Designing a minibinder for the flagellar export chaperone FliS

The binder covers a largely helical surface of FliS from a Planctomycetaceae bacterium, where aliphatic and aromatic side chains lie among charged residues and a short stretch of loop offers exposed backbone.

Target sequence: MMGADEYLETQVMTATPHQLHLMVVDGAIRFAKQAEAAFADEDFETYHFSLNRAREFVNELIGGLNPDHAEELVNRLKGLFGFVYQNLVRADLERDPQLVRDALTILGMHRETWCQLGAALSAEQQQAPTGSQGEGNPGPREPHLPGNSWVS

Starting binder, 64 residues: MSEIADLLDLWGYPSSERIRRAVRAIIEMIVERVEEHGAEGVIEILPDDDRSTYRRFLERLLRR

Co-folded model of the target and the binder:
């Protein structure tokens, strides 16, 4: 069929920040898997190209994170993606596909975590917050009243 | 940066075990933040439209 490039461009234009993040993660995964397959085929030109592309996607994961509200979490994520980036550099230089598999393990676990966050975000948005009502905060004993606001 | 580097310096572990421990620590931080601020509180660390290089990056690479 046709229109795949148009579909992807429309998807990027309309994507939320969460969806954009997953698209960048998926790009890194896609090219890392291509590199793994290229190594198995002894296609070292494609191996090198694919690793370079995967590194470009990982670099974007590092560069865009906003630390304003969660500096420690952002710093740890940057460190994790920096480790992934270094593995992809070393995989190219050392021709060692185990380093690619290690990078894929991290990216896959990250993708799964952020998919679950997307589901949680959707659930929160469907429950339109009702705001604080000033009632007491008996703690976690009221799970069926999500609009019962208390802080801490 | 030393917290991640410390976890990743455990050279005697299988790579999958070392990797899982490092990611688990991050997941625990994410869970704690979701409990305190909701999923939106974690999603806020992603670039928004004013800081979004992702969209420009993806448009450039998808065209090439």
């Amino acid at each position: 069929m046709m229109g795949a490039d148009e579909y992807l461009e429309t998807q990027v234009m309309t994507a939320t920040p969460h969806q954009l993040h997953l698209m960048v993660v998926d790009g890194a995964i896609r090219f890392a898997k291509q590199a793994e397959a290229a190594f198995a085929d002894e296609d070292f030109e494609t191996y090198h190209f694919s690793l370079n592309r995967a590194r470009e996607f990982v670099n974007e994961l590092i560069g865009g994170l906003n630390p304003d509200h969660a500096e420690e979490l952002v710093n740890r994520l940057k460190g994790l993606f920096g480790f992934v980036y270094q593995n992809l550099v070393r995989a190219d230089l050392e021709r060692d596909p185990q380093l690619v598999r290690d990078a894929l393990t991290i990216l896959g676990m990250h993708r799964e975590t952020w998919c679950q966050l997307g589901a949680a975000l959707s659930a929160e948005q469907q429950q339109a917050p009702t705001g604080s009502q000033g009632e007491g905060n008996p703690g976690p004993r009221e799970p069926h009243l999500p609009g019962n606001s208390w802080v801490s | 940066m030393s917290e991640i580097a410390d976890l990743l310096d455990l050279w005697g572990y299988p790579s999958s075990e070392r990797i899982r421990r490092a990611v688990r620590a991050i997941i625990e931080m994410i869970v704690e933040r979701v409990e305190e601020h909701g999923a939106e509180g974690v999603i806020e660390i992603l670039p928004d439209d004013d800081r979004s290089t992702y969209r420009r990056f993806l448009e450039r690479l998808l065209r090439r």

Every structure and outcome here is a computed prediction, with nothing measured in a lab. Each round makes substitutions in the baseline, the best binder so far, and is compared with it.

1. What happens with M29S, in the binder's second helix? Met29 lies against the target's Glu72, Leu73 and Arg76. The calculation is indifferent, and the baseline stays. Serine hydrogen bonds to Arg76 and the binder shifts, gaining contacts with target Gly79, Phe83 and Thr105 while its Ile43 and Ile45 leave target Trp114. These gains and losses may cancel.

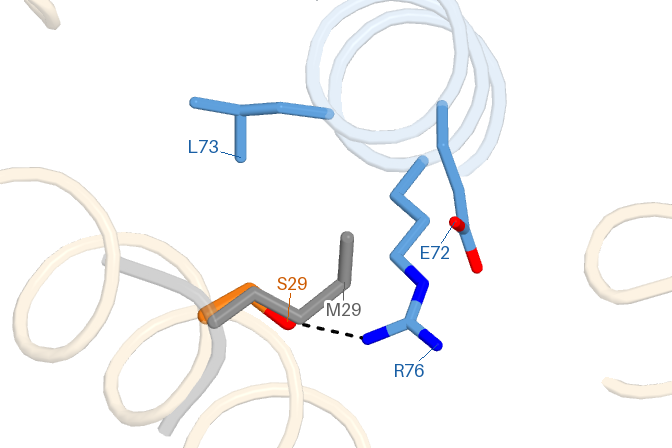
M29S beside target Glu72, Leu73 and Arg76, with the old side chain gray, the new one orange and target residues blue. Dashes in these pictures mark polar contacts in a single prediction; only those that persist from model to model count as bonds in the text.

2. How does I45N fare in the third helix? Ile45 touches target Leu73, Val74 and Trp114, and its backbone hydrogen bonds to that of target Asn66. The substitution is strongly disfavored by the calculation, and the binder can no longer be placed reliably. Asparagine could in principle keep the backbone bond, so the likely problem is a polar amide in a hydrophobic site.

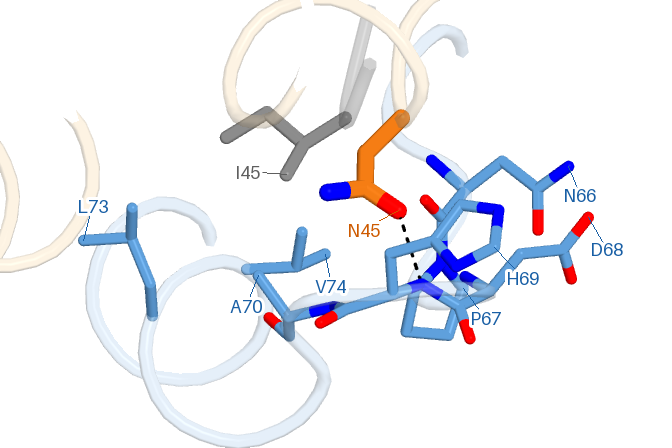
I45N with target Asn66, Leu73 and Val74.

3. What do L46Y, L58Q and L61N do together? The binder's loop residue Leu46 meets target Pro17, His18, His21 and Trp114. In its fourth helix, Leu58 covers target Val12, Met23 and Val24, and Leu61 meets target Arg53 and Phe57. The calculation heavily disfavors the set and gives no dependable structure of the complex. Lost hydrophobic packing is plausible, though no single substitution can be blamed.

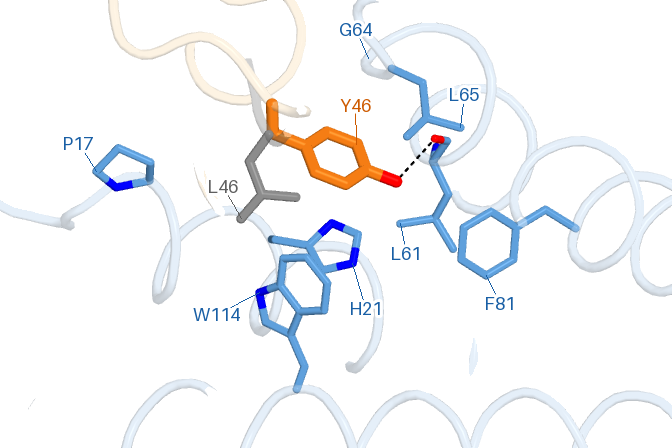
L46Y with target Pro17, His21 and Trp114.

4. Does E40D matter? Glu40, in the third helix, rests on target Leu121 and hydrogen bonds through its backbone to target Glu124. The change is neither favored nor disfavored, so it is not kept. The shorter aspartate only grazes both partners, while binder Tyr54 gains contact with target Leu61. The original contacts may contribute little.

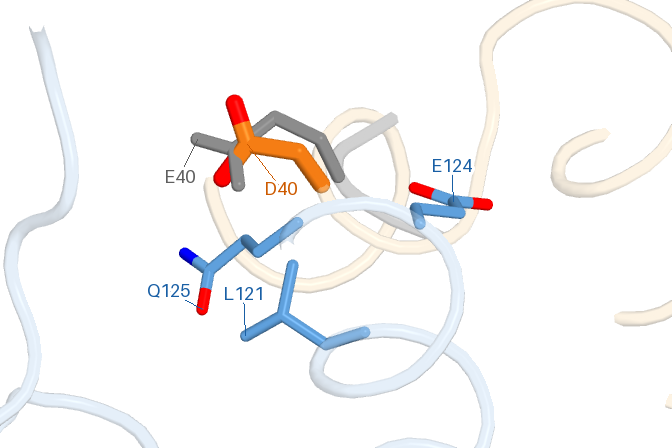
E40D with target Leu121, Glu124 and Gln125.

5. What follows from I43P, T53K and F57M? Ile43, in the third helix, sits against target His18, Trp114 and Leu117. In the fourth, Thr53 brushes target Glu60, and Phe57 lies on the target's Glu56, Phe57 and Glu60. This combination is strongly disfavored, leaving the binder's position uncertain. Proline could disrupt its helix, but its effect cannot be separated from the other two.

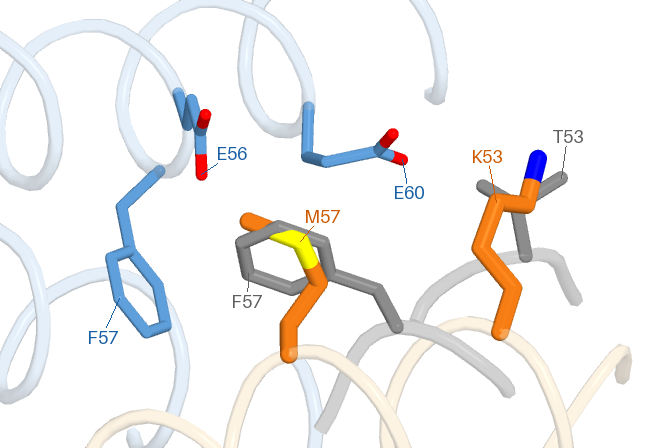
F57M and T53K with target Glu56, Phe57 and Glu60.

6. What if I45N comes with Y54I and L58V? Binder Ile45 adjoins target Leu73, Val74 and Trp114, and binder Leu58 covers target Val12, Met23 and Val24. Tyr54, in the fourth helix, touches target Leu20, His21, Val24 and Glu60 and hydrogen bonds to His21. The calculation disfavors this by a wide margin, with no trustworthy placement. I45N does that alone, so little is learned about its companions.

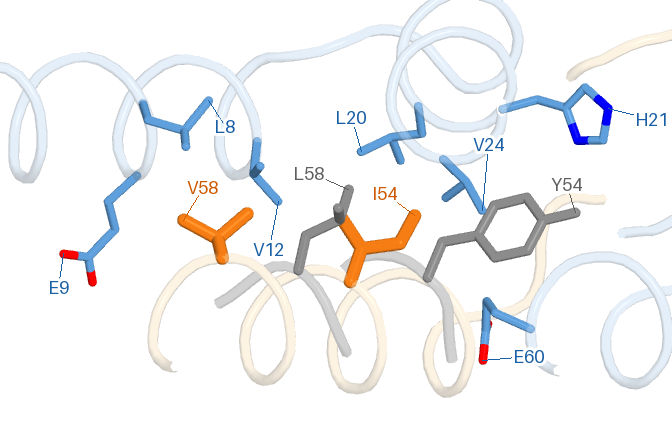
Y54I and L58V with target Val12, Leu20, His21, Val24 and Glu60.

7. What is the effect of R33L in the second helix? Arg33 touches the target's loop at His69 and Ala70, hydrogen bonding to the His69 backbone. The calculation rates the two designs about equally, and arginine stays. Leucine settles on target Leu73, while binder Val42 loses target Trp114. The new hydrophobic contact may offset what is lost.

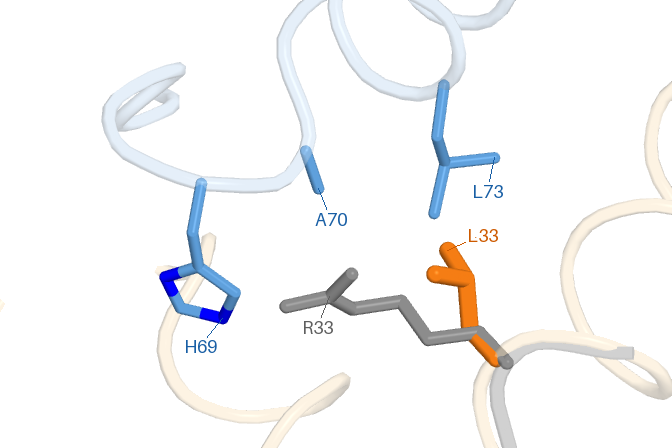
R33L with target His69, Ala70 and Leu73.

8. How is V42I, which adds one carbon, received? Val42, in the third helix, sits against target Trp114 and Leu117. Isoleucine is disfavored by the calculation. No reliable structure shows why, but since both residues are hydrophobic, a shortage of room is a reasonable guess.

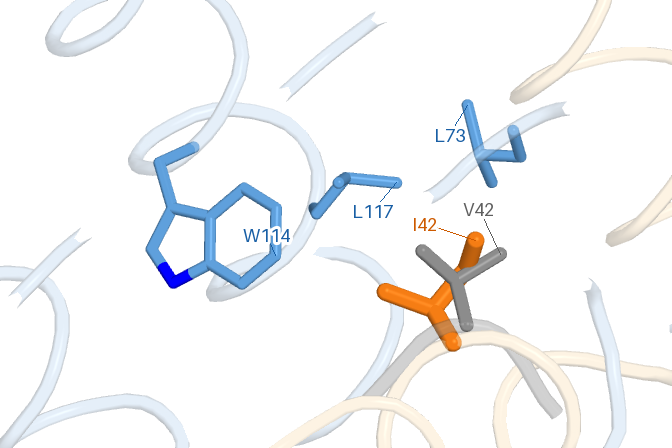
V42I with target Leu73, Trp114 and Leu117.

9. What about I30R? Ile30, in the second helix, leans on target Leu73. The calculation strongly disfavors arginine and cannot settle on a binding position. A long, charged side chain probably cannot be accommodated against this nonpolar patch.

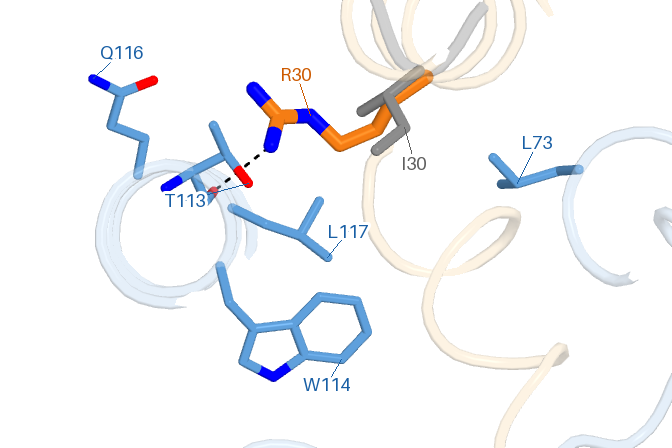
I30R with target Leu73, Thr113, Trp114 and Leu117.

10. Does W11R make a difference? Trp11, in the loop after the first helix, has no lasting contact with the target. The substitution is strongly favored by the calculation and enters the baseline. Arginine has no lasting contact either, but binder Leu8 now reaches target Gly79 and Leu80, and binder Leu10 reaches target Phe83. The benefit appears indirect, perhaps through the way the loop and first helix settle.

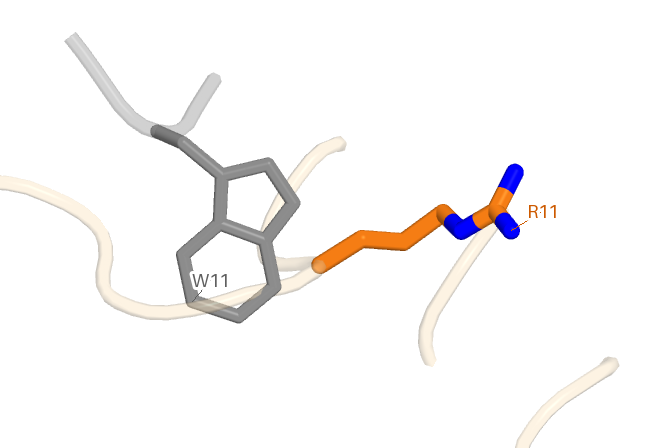
W11R, with the old binder laid onto the new pose and no target residue near enough to draw.

11. What comes of I4L, I26V and E59L? Ile4, in the first helix, touches target Gly79, and Ile26, in the second, meets target Arg76, Leu77 and Leu80. Glu59, in the fourth, only skims target Val12 and Met13. The calculation favors the trio, which is carried forward. Leu4 and Val26 keep the same partners, Leu59 lies against target Glu9, Val12 and Met13, and binder Arg63 gains a salt bridge to Glu9. Replacing an acid beside a hydrophobic patch and another acid is an appealing explanation, but E59L is not tested alone.

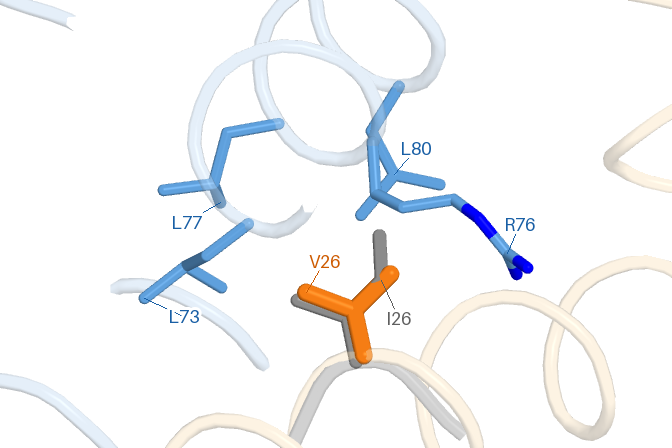
I26V with target Leu73, Arg76, Leu77 and Leu80.

12. Where do I19T, A25D and L61V lead? In the second helix, Ile19 contacts target Phe83, Asp102 and Ile106, while Ala25 has no regular partner. Binder Leu61 touches target Phe57. The set is disfavored by the calculation. Thr19 keeps only Ile106, Asp25 forms a salt bridge with target Arg76, and Val61 keeps its neighbor. The binder's Gly12, Tyr13 and Pro14 lose contacts with target Arg90, Leu99 and Phe83, respectively. Loosening in this region may outweigh the new charge pair.

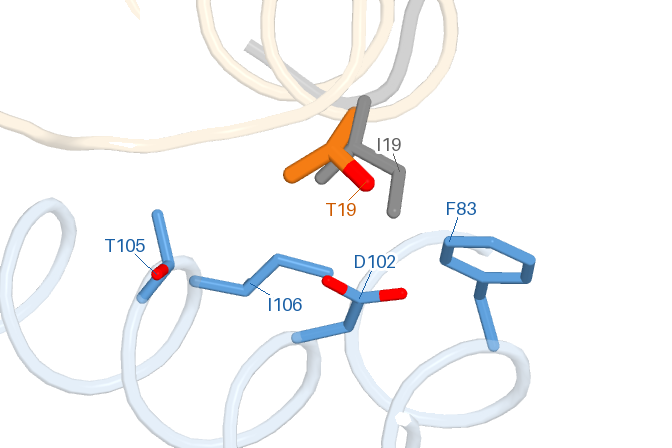
I19T with target Phe83, Asp102, Thr105 and Ile106.

13. How do L46G, F57Y and L58H compare with the baseline? Binder Leu46 meets target Pro17, His21 and Trp114, binder Phe57 meets target Glu56, Phe57 and Glu60, and binder Leu58 meets target Val12, Met23, Val24 and Trp150. The calculation disfavors them. Gly46 has only faint contact with target Gly64 and Asn66, Tyr57 retains just Glu60, and His58 lies by target Leu20, Val24 and Glu60. Contacts elsewhere rearrange too, but thinner hydrophobic packing is the probable cost.

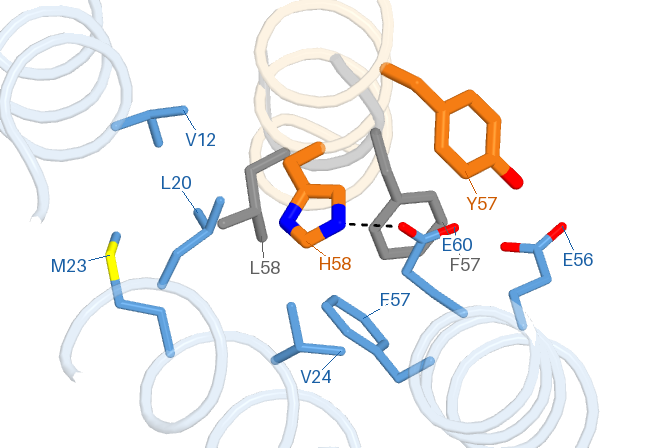
L58H and F57Y with target Val12, Leu20, Val24, Phe57 and Glu60.

14. What results from I19R, L46F and L61R? Binder Ile19 touches target Phe83, Asp102 and Ile106, binder Leu46 touches target Pro17, His21 and Trp114, and binder Leu61 touches target Phe57. The design is heavily disfavored by the calculation. Phe46 keeps those partners and adds target Leu65. Arg19 forms a salt bridge with Asp102 but loses Ile106, and Arg61 pairs with target Glu56 while approaching the positive charge of target Arg53. The salt bridges may not repay that repulsion and the cost of taking charges out of water.

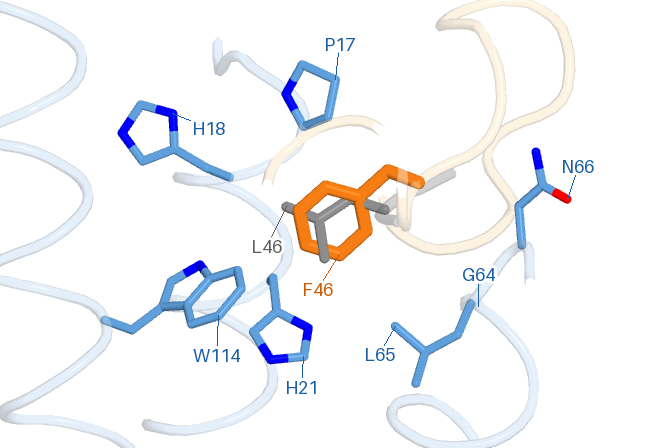
L46F with target Pro17, His21, Leu65 and Trp114.

15. How do E40N, L46M and D49E play out? Binder Glu40 rests on target Leu121 and binder Leu46 on target Pro17, His21 and Trp114, while Asp49, in a binder loop, has no consistent partner. The calculation disfavors the combination. Asn40 makes a backbone hydrogen bond to target Glu124, Met46 keeps leucine's neighbors, and Glu49 remains unengaged. Binder Ile45 loses Trp114, which may matter, but the contacts offer no clear explanation.

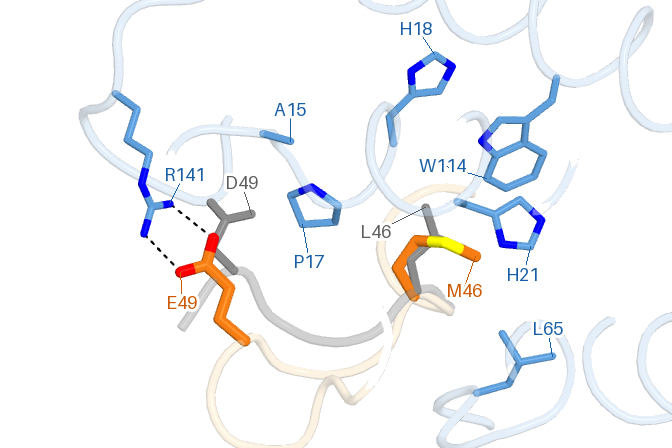
L46M and D49E with target Pro17, His21, Trp114 and Arg141.

16. What do L8A, R20L and L62A bring? The binder's Leu8, in the first helix, touches target Gly79, and Arg20, in the second, lies along target Thr105 and Met109. Leu62, in the fourth, meets the target's Leu8, Glu9 and Trp150. Together they are disfavored by the calculation. Ala8 loses touch with the target, Leu20 keeps only Met109, and Ala62 only target Leu8. Binder Arg51 gains a hydrogen bond to target Asn66, but the binder's Gly12 to Pro14 loop sheds contacts. The shorter side chains probably cover too little surface.

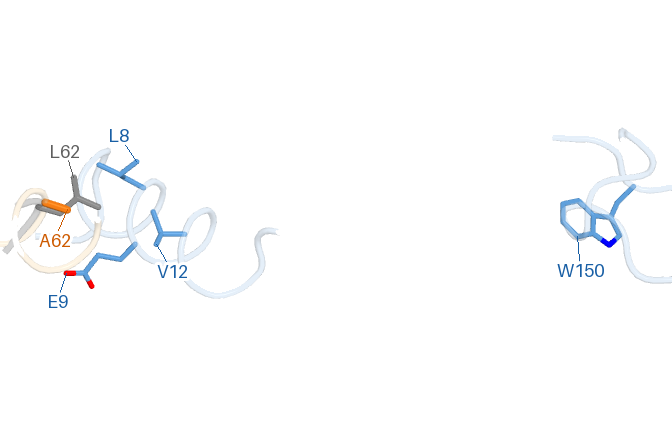
L62A with target Leu8, Glu9, Val12 and Trp150.

17. What does A25D do alone? Binder Ala25 has no persistent target contact. The calculation shows no real preference, so alanine stays. Aspartate finds no steady partner either, and the salt bridge of round 12 does not recur. That round's decline therefore more likely involves I19T, L61V or both.

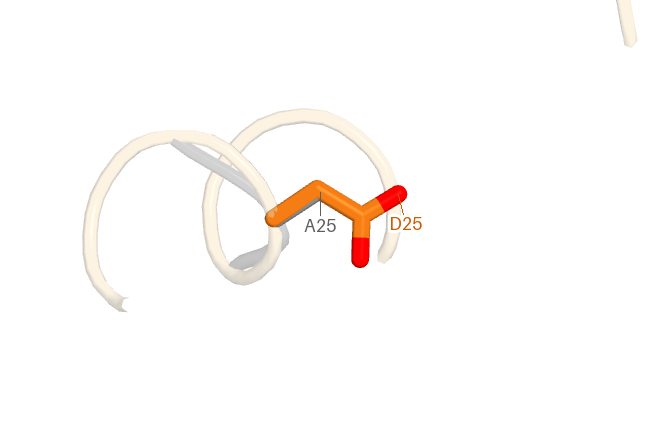
A25D, with no target residue near enough to draw.

The best design is the baseline from round 11, carrying I4L, W11R, I26V and E59L. It is strongly favored over the start by the calculation, and its interface is predicted with confidence.

Final sequence: MSELADLLDLRGYPSSERIRRAVRAVIEMIVERVEEHGAEGVIEILPDDDRSTYRRFLLRLLRR

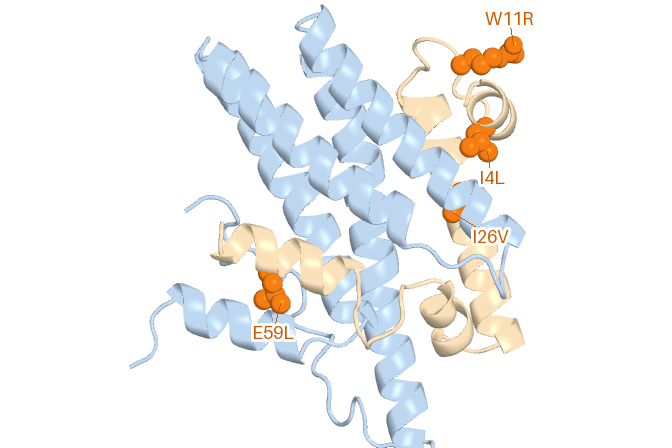
The final complex, with the target pale blue, the binder pale orange and the side chains changed by I4L, W11R, I26V and E59L as orange spheres.

What does this target want from a binder? The predictions favor closely fitted hydrophobic side chains over the target's Leu73, Val74, Trp114 and Leu117. Binder Ile30, Val42 and Ile45 have the clearest support, since single substitutions adding charge, bulk and polarity, respectively, are disfavored there.

They also favor designs that keep binder Ile19 by target Phe83 and Ile106, binder Leu46 by target Pro17 and His21, and a fourth helix presenting aromatic Tyr54 and Phe57 with leucines at 58, 59, 61 and 62. That evidence comes from grouped substitutions, so each position's share is uncertain. Arginine is much preferred to tryptophan at binder position 11, despite making no steady contact, while positions 25, 29, 33 and 40 tolerate the single substitutions tried.

The predictions argue against shrinking several contact residues at once, or trading hydrophobic packing for polar or charged groups at the main contact positions, even when a new salt bridge appears.